Interviewer: The surface this nanobody covers on cytotoxic T-lymphocyte protein 4, from the manakin family Pipridae, is a patch of strands and a neighboring proline-rich loop.

The target sequence is: MLSILVTMGFLCTATASAEVMEVTQPAMVLANRQGVASLVCTYKHIGNAKEIRVTLLKQTGDGFTEICAATYTSELKTFRVEAVMQCHISPGRNNVTLTLAGLQASDTGLYVCKMERMYPPPYFTNMGNGTHLYVIDKEKTMSYYWSLCENAF

The starting nanobody is: QVQLQESGGGLVQAGGSLRLSCAASGRTSSIIWIGWFRQAPGKEREFVATVSLRLGSIVYADFVKGRFTLSRDNAKNMVYLQMNSLKPEDTAVYYCGALAPYIYGGIRKAKDYWGQGTQVTVSS

The two are predicted to dock like this:
Amino acid sequence: MLSILVTMGFLCTATASAEVMEVTQPAMVLANRQGVASLVCTYKHIGNAKEIRVTLLKQTGDGFTEICAATYTSELKTFRVEAVMQCHISPGRNNVTLTLAGLQASDTGLYVCKMERMYPPPYFTNMGNGTHLYVIDKEKTMSYYWSLCENAF
Amino acid sequence: QVQLQESGGGLVQAGGSLRLSCAASGRTSSIIWIGWFRQAPGKEREFVATVSLRLGSIVYADFVKGRFTLSRDNAKNMVYLQMNSLKPEDTAVYYCGALAPYIYGGIRKAKDYWGQGTQVTVSS
Repeated sequence: MLSILVTMGFLCTATASAEVMEVTQPAMVLANRQGVASLVCTYKHIGNAKEIRVTLLKQTGDGFTEICAATYTSELKTFRVEAVMQCHISPGRNNVTLTLAGLQASDTGLYVCKMERMYPPPYFTNMGNGTHLYVIDKEKTMSYYWSLCENAF
Repeated sequence: QVQLQESGGGLVQAGGSLRLSCAASGRTSSIIWIGWFRQAPGKEREFVATVSLRLGSIVYADFVKGRFTLSRDNAKNMVYLQMNSLKPEDTAVYYCGALAPYIYGGIRKAKDYWGQGTQVTVSS
């Protein structure tokens, strides 16, 4: 919005703004013992979209890495699935659930939902504030128990 | 990445017809949707008609009311807008527009691509 203040002959003009798509995601998720975590991304104000794309991004240094993505229709059918790990994407009416599997401790980090209205026009996109995903290192725990057994003998 | 070129605009009397053409070139296989928009002086660009190249569905703006028909020739990478029963209110610059992916910094993004526009003037 560009506002021009009325001072000494200038006019302040209010511009009507359209509602911006909102994307919401949980602040934190813990992976279970099987290395599985589910993340629900909720969105508002997408309008009459017939084609929507969800992308899950992981913060890596100064930027992001795409973890998984899918496009889905208003009938909730998915296509163009891309993933660098086990990722199941289950769309709903105003949300999408992303389930990550095979998680290891190195997968701990900040994950951001990006939602895109692909069709019909207009195209627009937004991102959530991010979810901190925590994954506990189970292999270190098992190795520790084995070591205790060996030392007792 | 994608280039769009319109043709077919001109001056026509109310009730007349025109056919607009849009030639797409470049990375045309990546186009998500393509279609027509228009902009009258002092107004924002508004949606007229599009087709999803992934879904095959065509969407028209409500004001079209069956007067305009969008079609494609896939072999020639052409999109057409047949405009019938034209009204003075249809006077505008008509743009071919498309959505397609592009890569920036290793991240796939999408952006709108636009032609330079073609003037349609409907006299009363």

How do they meet?

Designer: The binder's three CDR loops and part of its framework gather around target M118, Y119, P121 and Y123, with charged target residues along the edges. Numbering runs sequentially along each chain and follows no antibody scheme. All structures and effects on binding here are computed estimates, untested by experiment.

Interviewer: What happens with V59->Y in the binder's CDR2?

Designer: The valine rests against target K50 and Y119. Replacing it is predicted to be very harmful, so the starting design stays. The mutant has no reliably modeled binding arrangement. A tyrosine ring may be awkward to fit here, though there are no contacts to confirm that.

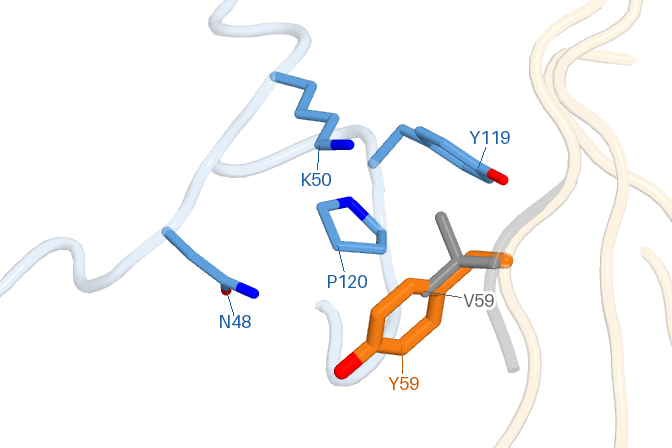
V59->Y near target K50, Y119 and P120, with the old side chain gray, the new one orange and target residues blue. The close-ups each come from a single predicted structure, whose polar contacts are dashed; a bond that most other predictions lack is treated as absent in the text.

Interviewer: And W33->Y together with T50->V?

Designer: Binder W33, in CDR1, hydrogen-bonds to the backbone of target M118 and lies against Y119 and P121. Binder T50, in CDR2, hydrogen-bonds to target Y119 and touches P121. This pair is predicted to be strongly harmful, leaving the binder's placement uncertain. Tyrosine cannot reproduce the indole's shape and valine lacks threonine's hydroxyl, so either edit could be responsible.

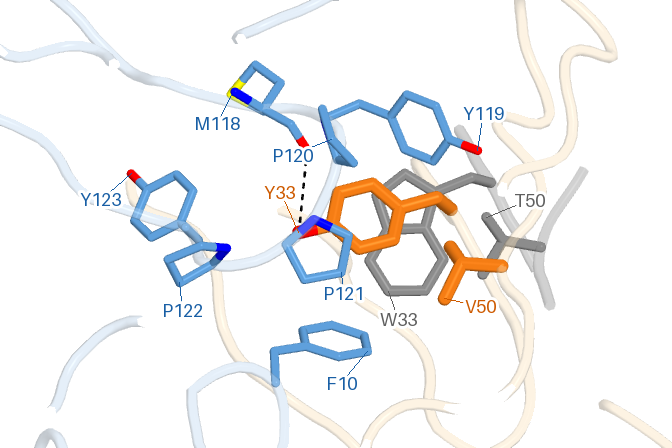
W33->Y and T50->V beside the target stretch from M118 to Y123.

Interviewer: What about I32->L with T50->P?

Designer: Binder I32, in CDR1, contacts target M118, while T50 bonds to target Y119 and meets P121. The mutant is predicted to be harmful. Leucine only grazes target M118 and R80, and proline keeps the backbone hydrogen bond to Y119 but loses the side-chain one. Binder F47 also leaves target P121, and binder R54 loses its salt bridge to target E51, although binder L55 now reaches that glutamate. The loosening could come from either edit.

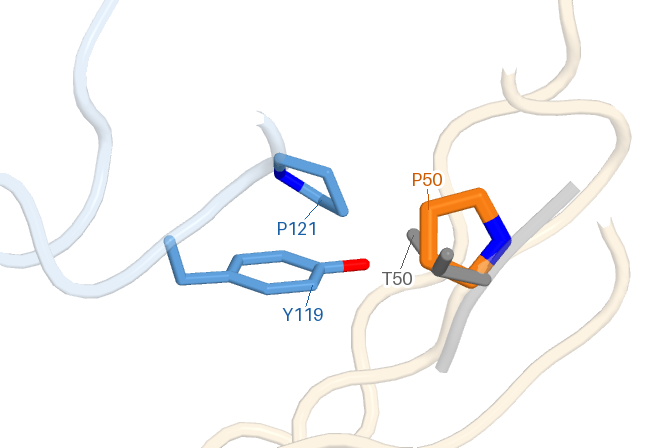
T50->P with target Y119 and P121.

Interviewer: How does S57->A with I107->R fare?

Designer: Binder S57, in CDR2, has a backbone hydrogen bond with target Y119, and I107, in CDR3, just brushes target F64 and E66. Together the edits are predicted to be very harmful. No dependable complex emerges, so contacts cannot explain the result or apportion blame.

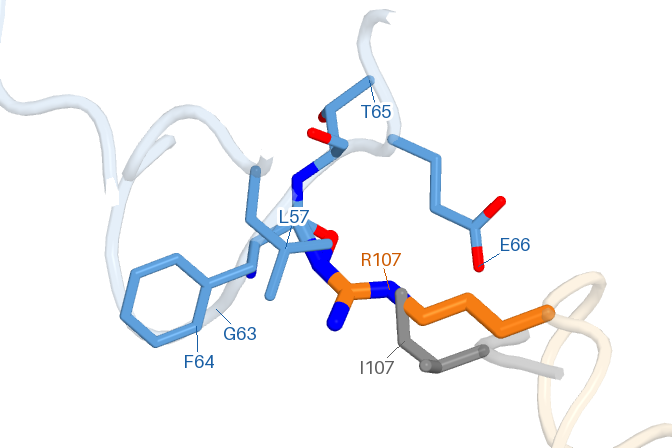
I107->R near target L57, F64, T65 and E66.

Interviewer: What does L99->E do?

Designer: This CDR3 leucine sits against target M118 and Y123. Glutamate is predicted to be severely harmful, and the binder finds no convincing position. The likely reason is that a charged group gives up water to lie on these largely nonpolar side chains and gets little in return.

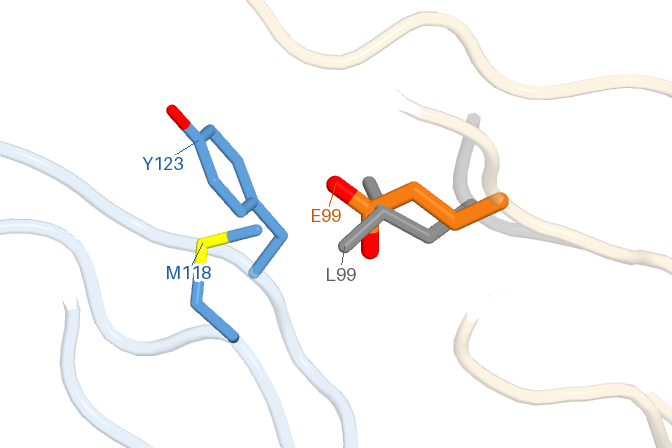
L99->E with target M118 and Y123.

Interviewer: And P101->E, in the same loop?

Designer: The proline has no lasting contact with the target. This edit is predicted to be very helpful, and the mutant becomes the best design so far. Binder E101 forms a salt bridge with target R80, which probably turns an idle position into an anchor. Binder R108 also comes near that arginine, but any repulsion seems outweighed.

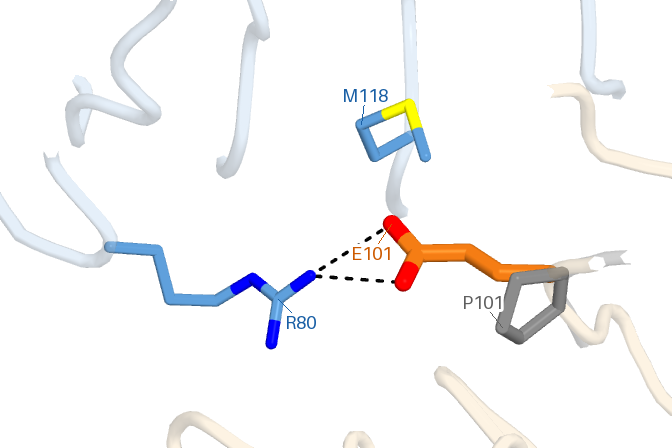
P101->E near target R80 and M118.

Interviewer: With E101 carried forward, what about S57->I?

Designer: The serine contributes its backbone hydrogen bond with target Y119. Isoleucine is predicted to be harmless but no real gain, so it is not kept. The bond survives, and the larger side chain leans on target K50 and Y119. Apparently that extra contact adds little.

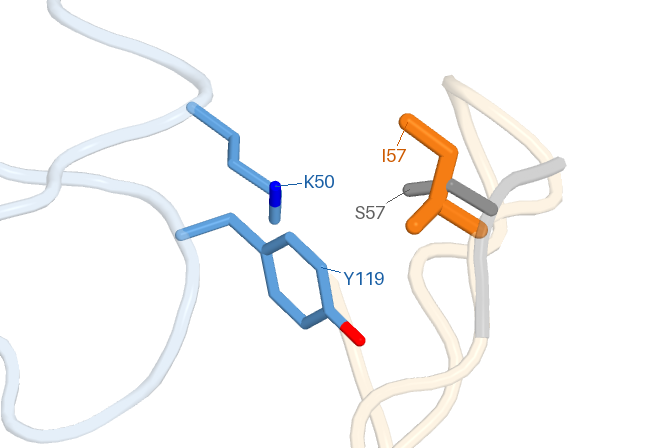
S57->I beside target K50 and Y119.

Interviewer: Suppose V59->I comes with E101->P.

Designer: Binder V59 touches target K50 and Y119, and E101 pairs with target R80. Against the best design so far, the mutant is predicted to be very harmful. Isoleucine keeps valine's contacts and adds target P120, but the salt bridge disappears and binder F47 leaves target P121. Undoing the earlier gain at 101 probably suffices to explain this, and isoleucine's own effect is unclear.

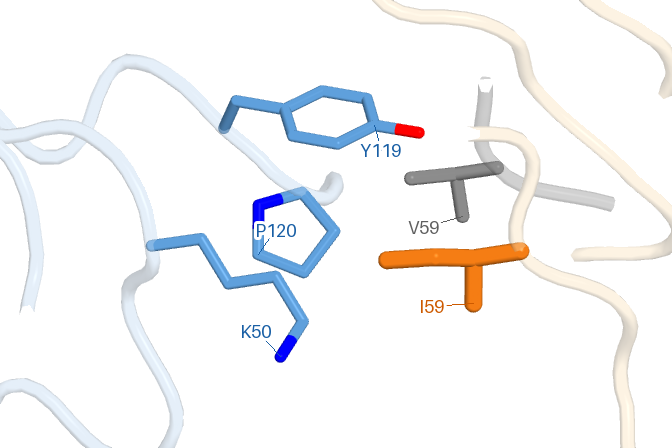
V59->I with target K50, Y119 and P120.

Interviewer: What comes of V51->F with L99->K?

Designer: Binder V51, in CDR2, scarcely reaches target Y119, whereas L99 lies on target M118 and Y123. The combination is predicted to be strongly harmful and yields no trustworthy placement. That fits position 99 disfavoring either charge, although the bulky phenylalanine could also contribute.

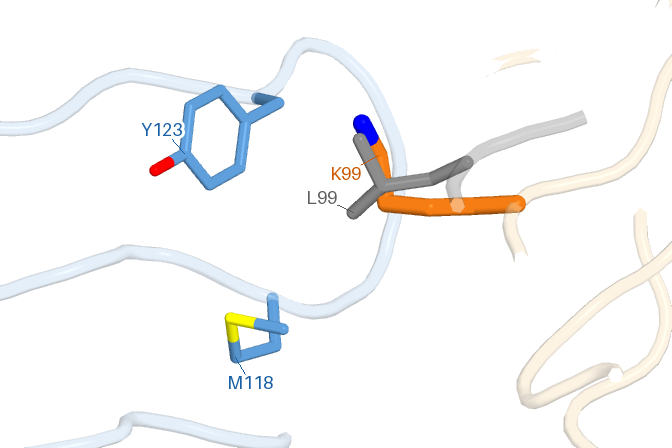
L99->K beside target M118 and Y123.

Interviewer: How about A110->V?

Designer: This CDR3 alanine touches target Y123. The prediction is a harmless edit with no advantage, so alanine stays. Valine meets the same ring, while binder L99 loses contact with target M118. There seems to be room for a slightly larger side chain, but no reward for it.

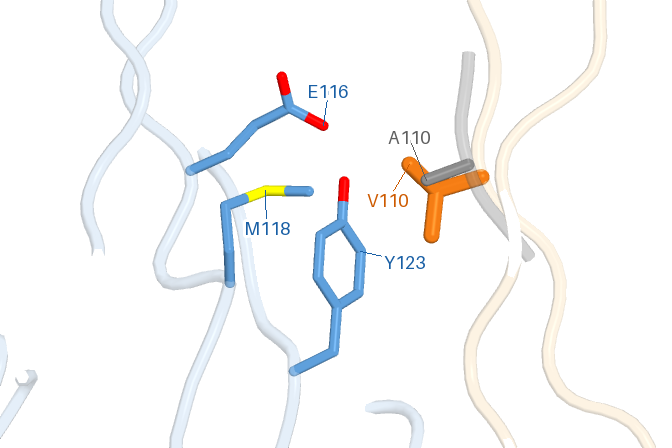
A110->V near target E116, M118 and Y123.

Interviewer: What happens with E101->A?

Designer: The glutamate holds the salt bridge to target R80, and swapping it for alanine is predicted to be very harmful. Alanine makes no persistent target contact, and binder R108 loses its salt bridge to target E82 as well. This single edit suggests that the benefit at 101 comes from the carboxylate, and that merely removing proline is insufficient.

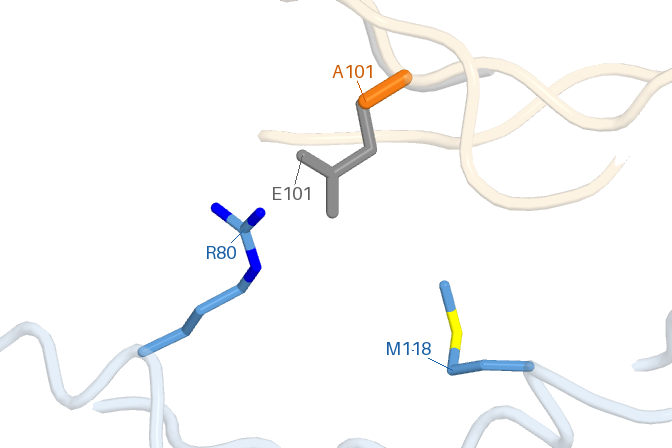
E101->A with target R80 and M118.

Interviewer: And S52->R in CDR2?

Designer: In the best design so far, the serine sits against target Y119. Arginine is predicted to be harmful. It keeps that contact, touches target K50, hydrogen-bonds to its backbone and forms a salt bridge with target E51. However, binder R54 loses its own bridge to E51, and binder V59 comes off K50. The long side chain appears to win its contacts at its neighbors' expense.

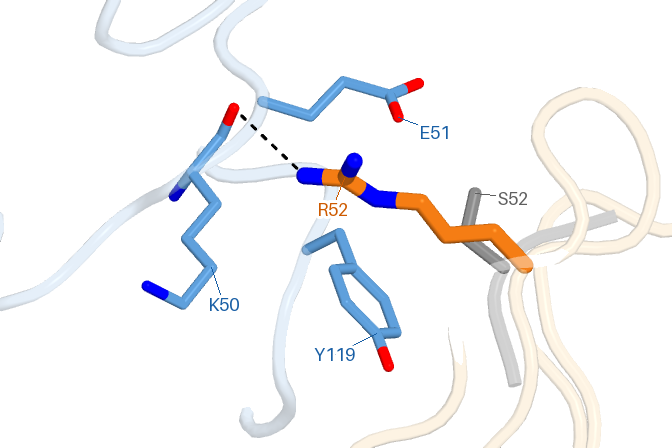
S52->R among target K50, E51 and Y119.

Interviewer: What about I58->V combined with L99->Y?

Designer: Binder I58, in CDR2, only skims target Y119, and L99 covers target M118 and Y123. A severely harmful effect is predicted, with no well-defined complex. The edits cannot be separated, but the mutants at 99 are all consistent with a site suited to leucine's size and nonpolar character.

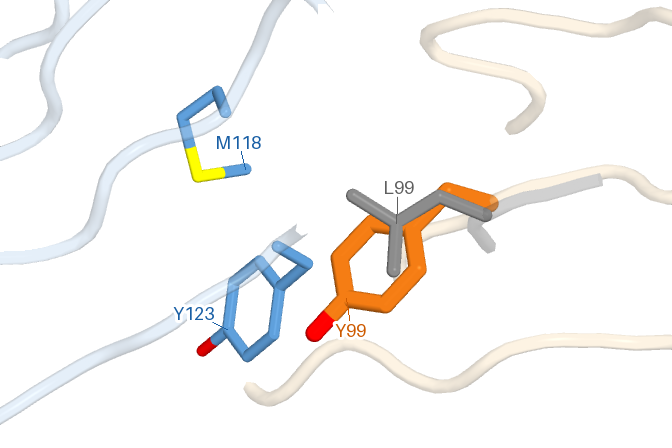
L99->Y next to target M118 and Y123.

Interviewer: How does S57->M compare?

Designer: The serine again starts with its backbone bond to target Y119. Methionine is predicted to be harmless, essentially neutral, and is not adopted. Like isoleucine, it preserves the bond and rests on target K50 and Y119, though binder V59 loses touch with K50. An interaction through the backbone may explain why quite different side chains serve equally well.

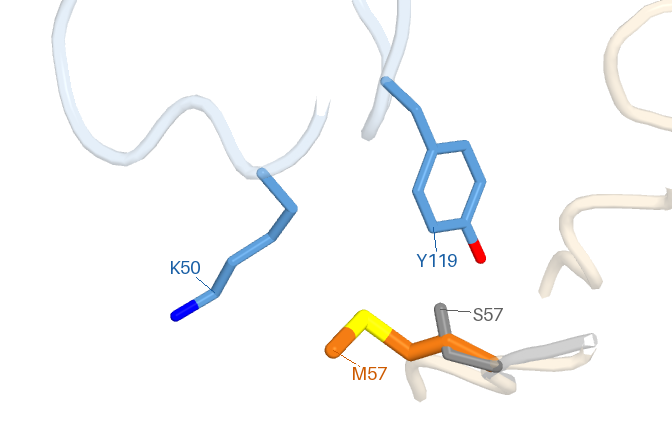
S57->M with target K50 and Y119.

Interviewer: What if V51->R accompanies V59->Y?

Designer: Binder V51 has marginal contact with target Y119, and V59 meets target K50 and Y119. This mutant is predicted to be harmful. Both new residues keep those partners, but binder T50 trades its side-chain hydrogen bond to Y119 for simple packing. So tyrosine can be accommodated at 59 in this background, perhaps at some cost to the fit around Y119, though the arginine may share responsibility.

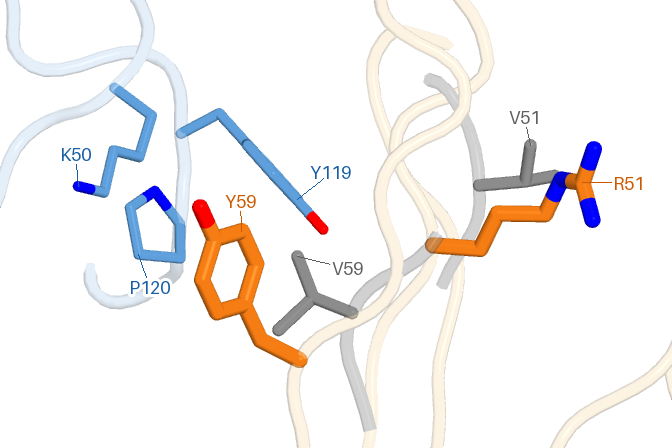
V59->Y and V51->R near target K50, Y119 and P120.

Interviewer: And R54->L with G106->T?

Designer: Binder R54, in CDR2, forms a salt bridge with target E51 but also presses against the like-charged target R80. Binder G106, in CDR3, grazes target E66. The pair is predicted to be helpful, and both edits are kept. Leucine nestles against target E51, F79 and R80, threonine hydrogen-bonds to the backbone of target F64, and binder S52 gains a hydrogen bond to E51. Relieved repulsion, new packing and the added bonds may all contribute, so neither edit can take the credit alone.

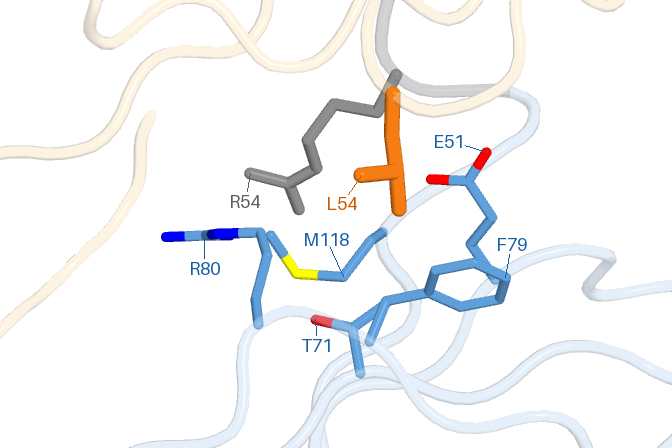
R54->L with target E51, F79 and R80.

Interviewer: Which design comes out best overall?

Designer: The one carrying R54->L, P101->E and G106->T. Its predicted binding is far better than the starting design's, and its interface is modeled with confidence.

Its sequence is: QVQLQESGGGLVQAGGSLRLSCAASGRTSSIIWIGWFRQAPGKEREFVATVSLLLGSIVYADFVKGRFTLSRDNAKNMVYLQMNSLKPEDTAVYYCGALAEYIYGTIRKAKDYWGQGTQVTVSS

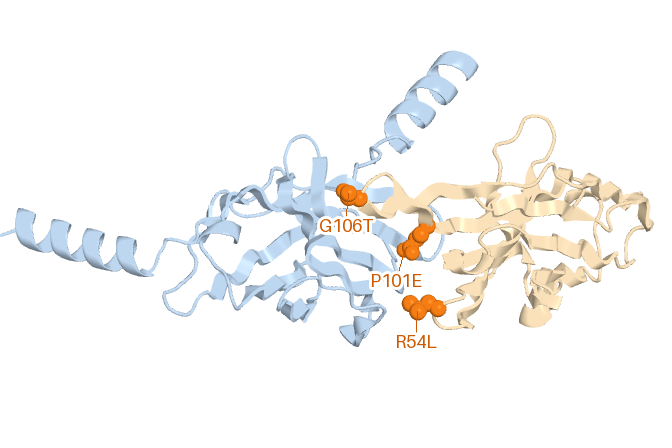
The whole final complex, with the target pale blue, the binder pale orange and side chains that differ from the start as orange spheres.

Interviewer: What does this target want from a binder?

Designer: The predictions favor a nonpolar and aromatic cradle for target M118, Y119, P121 and Y123. Binder I32, W33, F37, F47, V59, L99 and A110 supply it, with hydrogen bonds from W33 and T50. Within it, they favor keeping leucine at 99, a compact side chain at 59, and probably tryptophan at 33 and threonine at 50, although those two change only in paired edits.

At the edge, the clearest preference is for glutamate at binder 101, facing target R80. Leucine at 54 and threonine at 106 are favored as a pair, and small, polar serine is preferred to arginine at 52. Binder 57 and 110 accept somewhat larger nonpolar residues without benefit.

The things to avoid are charge at binder 99, bulky rings at 59 and possibly 99, loss of the acid at 101, and new contacts that displace those the neighboring residues already make.